Scientist: The target is holo-[acyl-carrier-protein] synthase from Alkaliphilus metalliredigens: MIKGIGIDIIEIERIARALEKNPRFKERLFTLEENRGFIEKGGHPASIAGVFAAKEAVVKALGTGISNMKWKDIEVLKDSAGKPYIKLHNNALEIAYSKNINEIFISISHSKENAVAQAIAT

The starting nanobody is: ELQLVESGGGLVQAGGSLTVSCAASGFDIDDYYMHWSRQAPGKERELVATIDPFDDINYADTVKGRFTISRDNAKNTLYLQMNSLKPEDTAMYYCARSEEEGSRYKYWGQGTQVTVSG

Predicted starting complex, target first:
Amino acid sequence: MIKGIGIDIIEIERIARALEKNPRFKERLFTLEENRGFIEKGGHPASIAGVFAAKEAVVKALGTGISNMKWKDIEVLKDSAGKPYIKLHNNALEIAYSKNINEIFISISHSKENAVAQAIAT
Amino acid sequence: ELQLVESGGGLVQAGGSLTVSCAASGFDIDDYYMHWSRQAPGKERELVATIDPFDDINYADTVKGRFTISRDNAKNTLYLQMNSLKPEDTAMYYCARSEEEGSRYKYWGQGTQVTVSG
Repeated sequence: MIKGIGIDIIEIERIARALEKNPRFKERLFTLEENRGFIEKGGHPASIAGVFAAKEAVVKALGTGISNMKWKDIEVLKDSAGKPYIKLHNNALEIAYSKNINEIFISISHSKENAVAQAIAT
Repeated sequence: ELQLVESGGGLVQAGGSLTVSCAASGFDIDDYYMHWSRQAPGKERELVATIDPFDDINYADTVKGRFTISRDNAKNTLYLQMNSLKPEDTAMYYCARSEEEGSRYKYWGQGTQVTVSG
């Protein structure tokens, strides 16, 4: 049974501007593993925008807003086939448990200008 | 336990400058969409400035070039520096936190009054 759904869209140029202005947000918002993945993909703003859109979509699917979660508590990883998946930590994991959410599925896509992500909590 | 407390309002002459502050407790302001809104007597509340978790900033056309939004991570405080103030800027100024860009505002402060005399 679907217990929540979320979608988010982010302009890639906003991420590009942020990287030029103050790249420290990457350390605040993303885990070491997520940042390592960005470097492996050439540091392109589209990849970063897609991962953050996925985090936003997960927050919407949980239905509480970010509450007392950190963005790093919603970790976007890739399996061996390159498919993105979610790992929850700390307060995000606790919220999912309290709502009887067993798994969160995501999909990420982007065009030249925008990144979009969808999350489905089951 | 989430709390937003605005301060720094007051009376200022037209052409003057004023900085208002919003002290946050219970969450880290760097991690959220934060904004300033204002409401003049008899008018609807209007968005003034926004800053997002990756520090992208937007301003209402009526304040562009005169107002600057910023935040101080060490003090967990949001700022709005207002220059070249006009009588039309007279309003109650509110700090807010939202869940995402463009969403309904979730948490509001009590506001701080700014009065610009001509």

Colleague: All structures and binding effects here come from computation, not measurement.

Scientist: Is Y33W+P53L+E100Y in the nanobody a neutral change as far as binding goes?

Colleague: Yes, it is predicted to be neutral, so the parent stays. Trp33 gives up Tyr33's hydrogen bond to target Glu56 but rests against Phe52, Glu56 and Trp71. Leu53 loses proline's backbone hydrogen bond to target Arg28. Tyr100 removes a negative charge near target Glu56 and reaches Val59 and Gly65. Gains and losses may cancel.

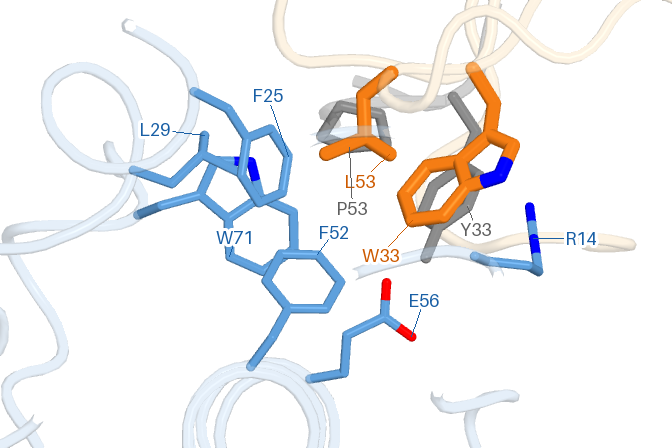
P53L and Y33W, with old side chains gray, new ones orange, and target residues including Leu29, Phe52 and Glu56 blue. The close-ups each come from a single predicted structure, whose polar contacts are dashed; only those that persist from model to model count as bonds in the text.

Scientist: Say whether Y33N raises binding.

Colleague: It doesn't; predicted binding falls sharply. The parent's Tyr33 lies against target Glu56 and hydrogen-bonds to it. The mutant cannot be placed reliably, but asparagine is probably too short to fill the ring's space.

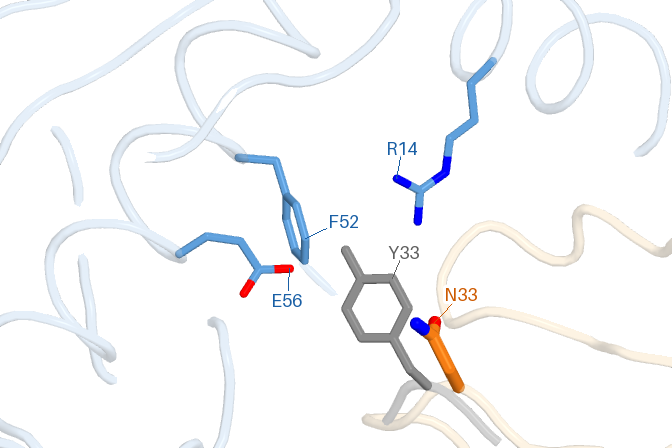
Y33N beside target Arg14, Phe52 and Glu56.

Scientist: Explain how E99Y changes binding.

Colleague: It leaves modelled binding as is, and the parent is kept. Glu99 in CDR3 only grazes target Thr64 and Gly65, while tyrosine settles against them and Val59. Binder Tyr32 loses contact with target Ile66, which may offset that gain.

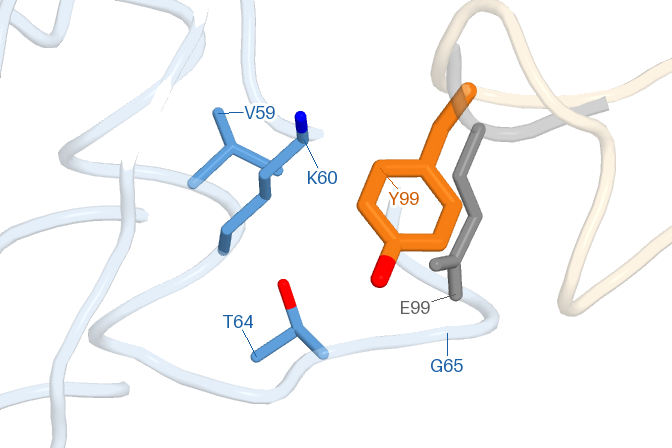
E99Y near target Val59, Thr64 and Gly65.

Scientist: Is Y32R+P53E+D55Y neutral?

Colleague: No, it is predicted to be very detrimental, with no dependable bound structure. In the parent, Tyr32 contacts target Ile66 and Ser67, Pro53 sits against target Leu29 and Phe52, and Asp55 forms a salt bridge with target Arg28. Placing charges beside hydrophobic residues could be costly, but no single mutation can be blamed.

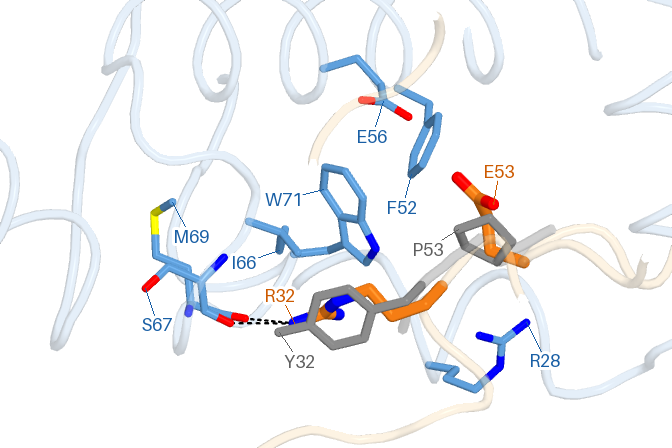
P53E and Y32R with target Arg28, Phe52, Ile66 and Ser67.

Scientist: Does E100Y alone raise binding?

Colleague: It doesn't; computed binding is flat, and the parent stands. Tyrosine keeps glutamate's contact with target Lys60 and removes the like charge near Glu56, while binder Tyr32 loses its hydrogen bond to the target's Ser67 backbone. Relieving that repulsion is apparently not enough.

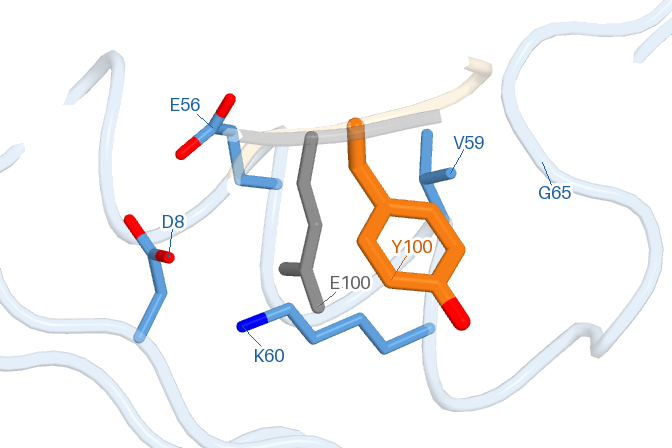
E100Y near target Glu56, Val59 and Lys60.

Scientist: How does R97Q change binding?

Colleague: It erodes predicted binding. The parent's Arg97 only brushes target Ser67, and the mutant's placement is uncertain, so the contacts don't explain the loss.

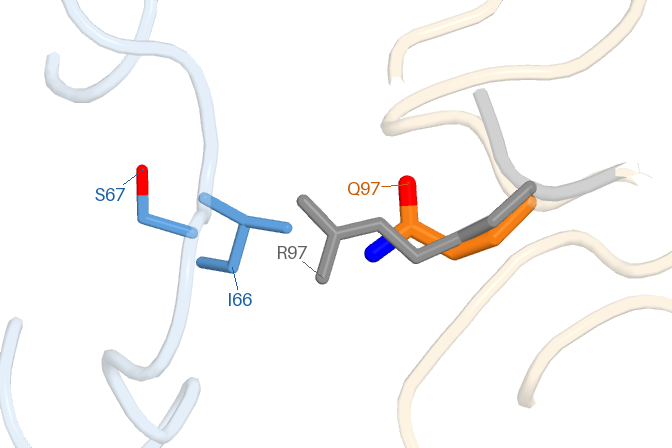
R97Q beside target Ile66 and Ser67.

Scientist: Is Y33A a neutral change?

Colleague: No, it is expected to be strongly detrimental, and no clear binding mode emerges. Alanine removes both the ring and the hydroxyl that meet target Glu56. Since asparagine also fares badly, while tryptophan is tolerated in a combined mutant, binder position 33 seems to need a large aromatic side chain.

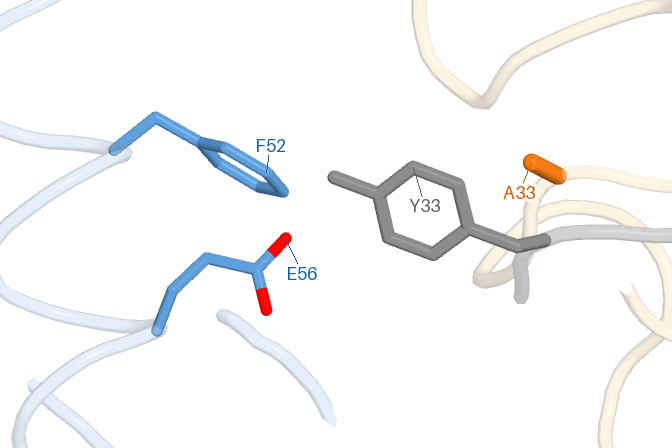
Y33A beside target Phe52 and Glu56.

Scientist: Say whether D28F+D31Y+Y32R raises binding.

Colleague: It doesn't; it greatly lowers modelled binding and leaves the complex poorly defined. The parent's Asp28 and Asp31 form salt bridges with target Lys70, and its Tyr32 holds the same target loop at Ile66 and Ser67. Stripping acids from CDR1 and adding a positive charge plausibly suits that lysine poorly, though the individual effects can't be separated.

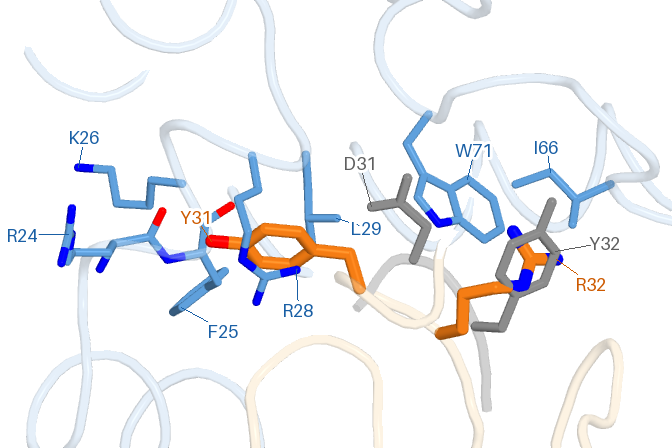
D31Y and Y32R laid onto the parent's pose, near target Arg28, Leu29, Ile66 and Trp71.

Scientist: Briefly, what does D30W do to binding?

Colleague: It boosts predicted binding, and this mutant becomes the parent. Like aspartate, Trp30 leans on target Arg28 and hydrogen-bonds to it through the backbone. An indole can lie favorably against arginine, but the contacts are of the same kind as before and don't establish the cause.

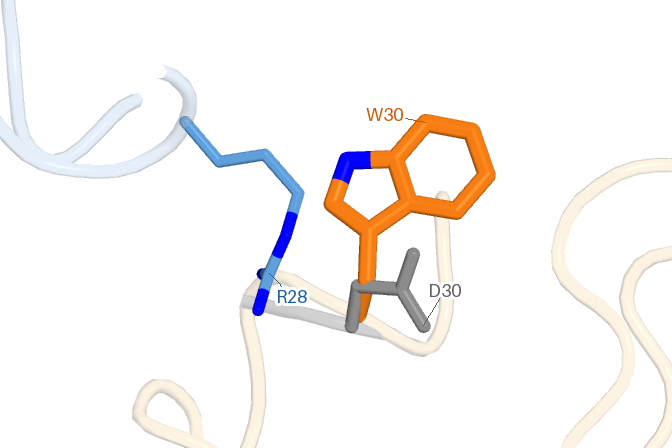
D30W beside target Arg28.

Scientist: Is Y33E+F54Y+R97Q neutral on that parent?

Colleague: No, the prediction is a large loss, without a trustworthy pose. Glu33 would bring an acid toward target Glu56, and Tyr54 would add a hydroxyl where phenylalanine meets target Ile15, Phe25 and Phe52. R97Q is already unfavorable alone, so any of them could contribute.

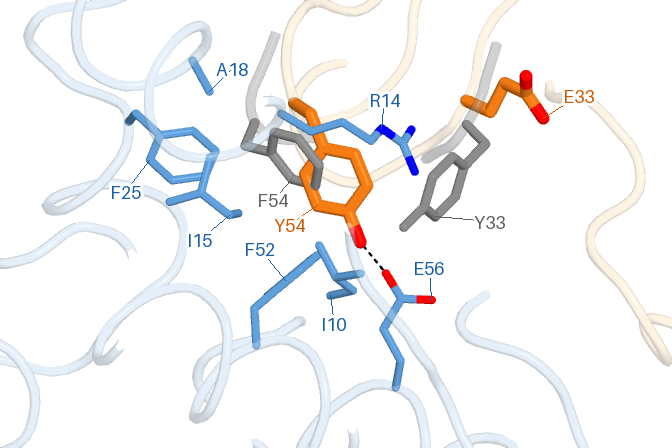
F54Y and Y33E among target Ile15, Phe25, Phe52 and Glu56.

Scientist: Does Y105N raise binding?

Colleague: It doesn't; computed binding stays level, and the mutation is not kept. Neither tyrosine nor asparagine at this CDR3 position touches the target consistently, which probably explains the indifference.

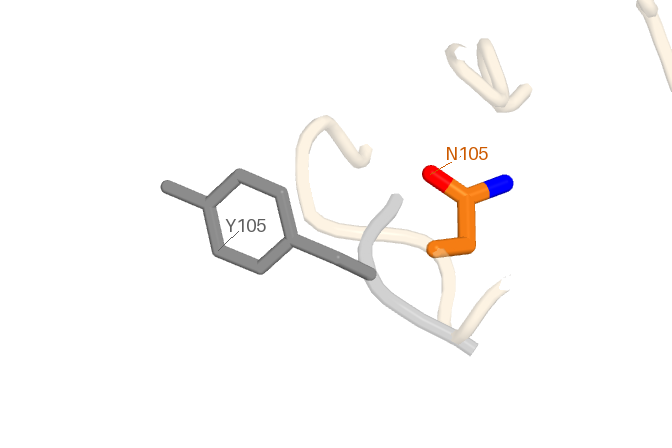
Y105N, with no target residue close enough to draw.

Scientist: Explain how W30D+E99Y+E100Y changes binding.

Colleague: It boosts predicted binding greatly, giving a new parent with a shifted pose. In the outgoing parent, Glu99 runs along the target loop from Gly65 to Ser67. Tyr99 nestles among target Val59, Gly65, Met69 and Trp71, hydrogen-bonding to the Ser67 side chain and the backbones of Ser67 and Met69. Tyr100 extends its position's contact from target Lys60 to Glu56 and Val59. Binder Asp28 and Asp31 let go of target Lys70, and Asp31 pairs with target Arg28 instead.

Because W30D restores the original residue, this is simply the starting nanobody with both tyrosines. Each is neutral alone, so they appear to cooperate, perhaps by supporting the shifted pose together.

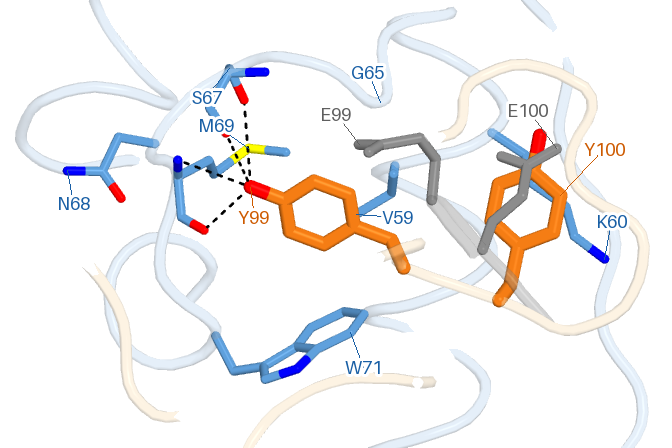
E99Y and E100Y with target Val59, Lys60, Ser67, Met69 and Trp71.

Scientist: Is Y99F neutral as far as binding goes?

Colleague: No, it is computed to be highly detrimental. Phenylalanine still touches target Val59, Met69 and Trp71, but loses the Gly65 contact and the hydrogen bonds to Ser67 and Met69. Only a hydroxyl is removed, which suggests that it anchors the ring to this loop.

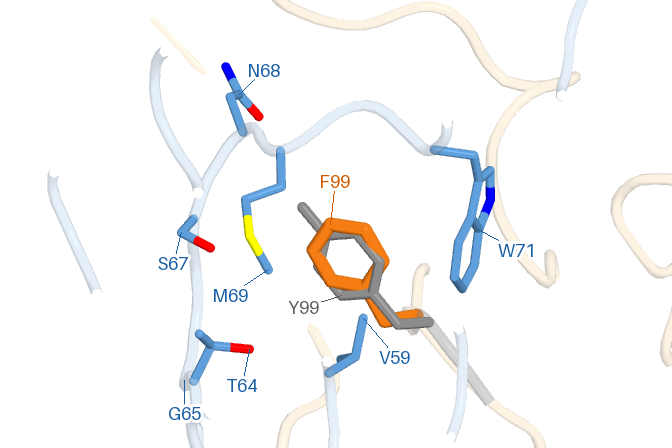
Y99F among target Val59, Ser67, Met69 and Trp71.

Scientist: Say whether Y105D raises binding.

Colleague: It does in the prediction, and it is carried forward. In the current parent, Tyr105 reaches target Thr64 and Gly65, whereas aspartate touches only Gly65. A smaller or acidic side chain may sit more comfortably beside this loop, but no new contact accounts for the gain. The neutral Y105N belongs to the earlier pose, so it is not a direct comparison.

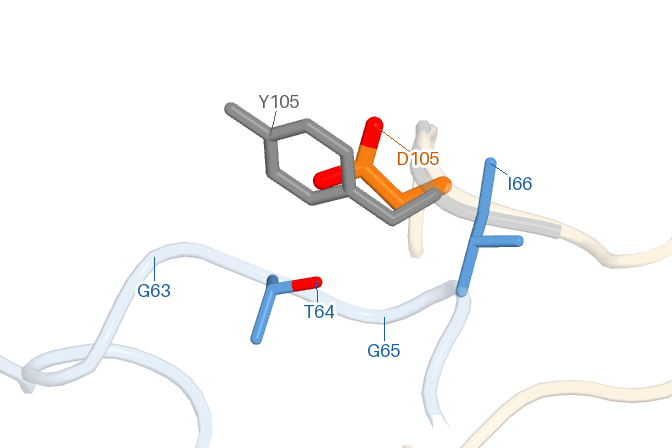
Y105D beside target Gly63, Thr64, Gly65 and Ile66.

Scientist: How does Y100K change binding?

Colleague: It severely erodes modelled binding. Lysine forms salt bridges with target Asp8 and Glu56 and a hydrogen bond to the Ile9 backbone, but abandons tyrosine's packing along Glu56, Val59 and Lys60. Binder Asp31 also switches from target Arg28 back to Lys70. The new charge pairs apparently cannot replace a ring lying against that helix.

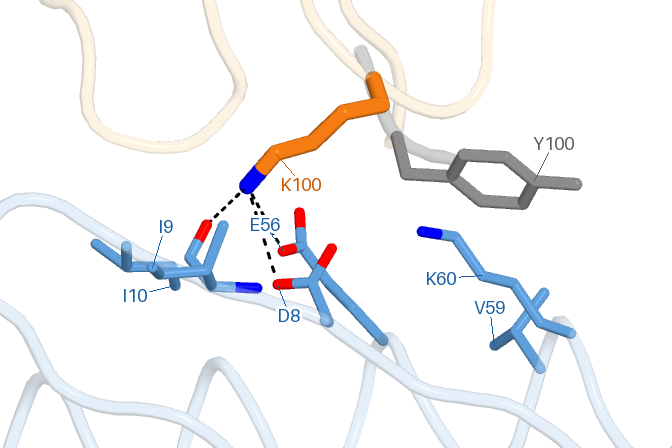
Y100K with target Asp8, Ile9, Glu56, Val59 and Lys60.

Scientist: Is Y99W a neutral change?

Colleague: No, predicted binding is much weaker. Tryptophan keeps the same packing partners and hydrogen-bonds to the target backbone at Gly65 and Ser67, but misses the Met69 backbone and the Ser67 side chain. Together with Y99F, this suggests that the site favors tyrosine's particular shape and hydroxyl placement.

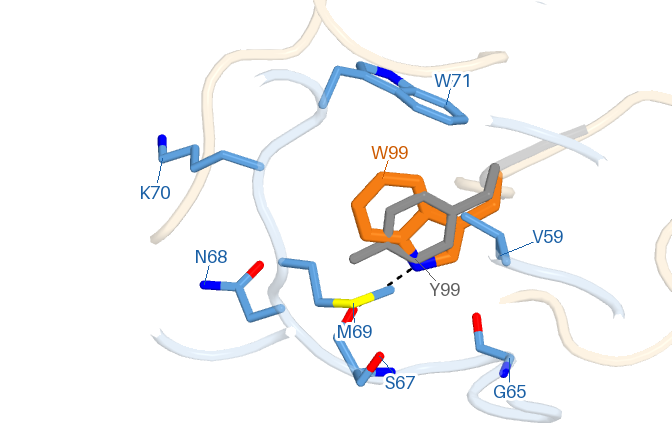
Y99W among target Val59, Gly65, Ser67, Met69 and Trp71.

Scientist: Does F54W+R97Y+Y107M raise binding?

Colleague: It doesn't; computed binding drops steeply. Trp54 stays in phenylalanine's hydrophobic patch, gaining target Ile10 but losing Arg14 and Leu29. Tyr97 exchanges arginine's hydrogen bond to the target's Ser67 backbone for contact with Ile66. Binder residue 107 hardly reaches target Ile66 either way. The first two mutations are likelier causes, but neither is isolated.

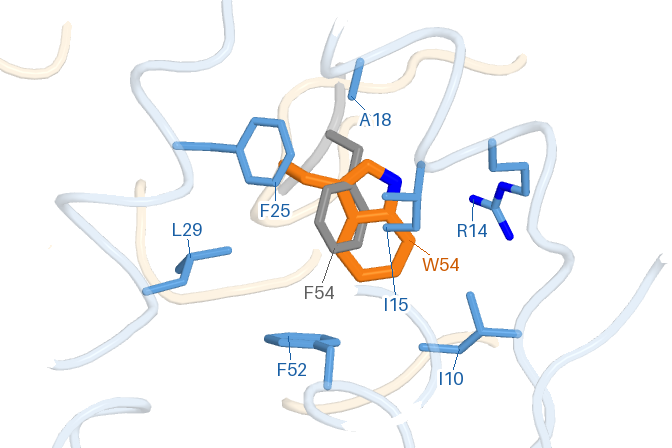
F54W among target Ile10, Arg14, Ile15, Phe25, Leu29 and Phe52.

Scientist: How does Y32V affect binding?

Colleague: It weakens expected binding a great deal. The parent's Tyr32 hydrogen-bonds to the backbone of target Met69, while valine only skims Ile66. Binder Asp31 also loses target Arg28 and Leu29, so tyrosine's reach may help position CDR1 as a whole.

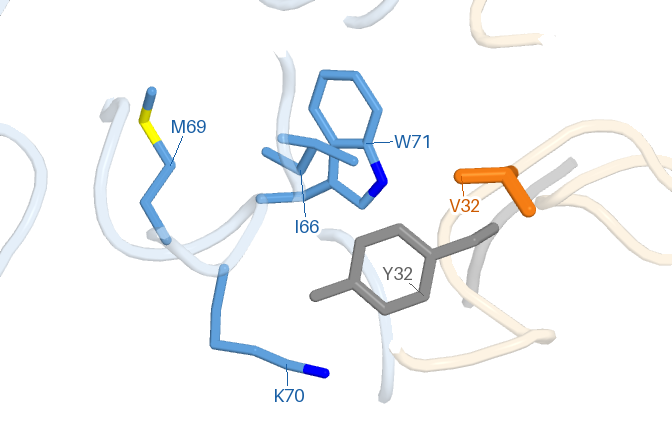
Y32V near target Ile66, Met69, Lys70 and Trp71.

Scientist: Is Y33E neutral by itself?

Colleague: No, it is predicted to be very detrimental. In this parent, Tyr33 hydrogen-bonds to target Arg14 and Glu56 and rests on the latter. Glutamate makes no lasting target contact, and binder Arg97 loses its bond to target Ser67. Repulsion from Glu56 may contribute, but the losses with alanine and asparagine point to the missing ring.

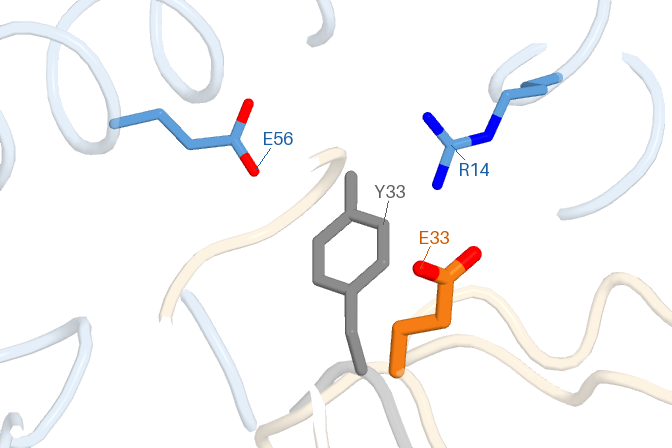
Y33E beside target Arg14 and Glu56.

Scientist: Which design ranks highest overall?

Colleague: The starting nanobody with E99Y+E100Y+Y105D. It is predicted to bind far better than the start, with a confidently modelled interface. Its sequence is: ELQLVESGGGLVQAGGSLTVSCAASGFDIDDYYMHWSRQAPGKERELVATIDPFDDINYADTVKGRFTISRDNAKNTLYLQMNSLKPEDTAMYYCARSYYEGSRDKYWGQGTQVTVSG

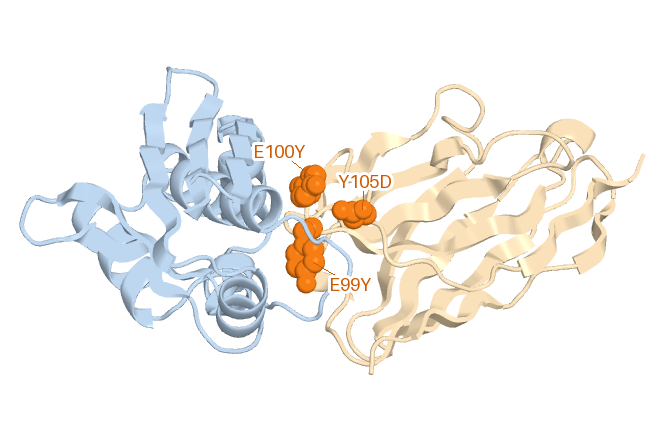
The whole complex, with the target pale blue, the binder pale orange, and the E99Y, E100Y and Y105D side chains as orange spheres.

Scientist: What does this target want from a binder?

Colleague: The predictions favor tyrosines at binder positions 99 and 100 together. Tyr99 sets its ring against target Val59, Met69 and Trp71 while hydrogen-bonding to the loop at Ser67 and Met69, and Tyr100 covers the helix at Glu56, Val59 and Lys60. They also favor a large aromatic at binder position 33, facing target Glu56, along with the binder's Tyr32, Arg97 and Asp105 beside the target loop.

The binder's Pro53 and Phe54 cover the hydrophobic patch around target Phe25, Leu29 and Phe52, and its Asp31, Asp52 and Asp56 pair with target Arg28, Arg14 and Arg17, respectively. These look worth keeping, though no single mutation tests them. Tryptophan at binder position 30 helps in the earlier pose but is untested alongside the paired tyrosines.

The predictions disfavor small or acidic residues at binder position 33, valine at 32, glutamine at 97, and lysine at 100 despite its salt bridges. At 99, even phenylalanine and tryptophan fall well short, so that site appears to want both a ring that fits and a hydroxyl that reaches the loop.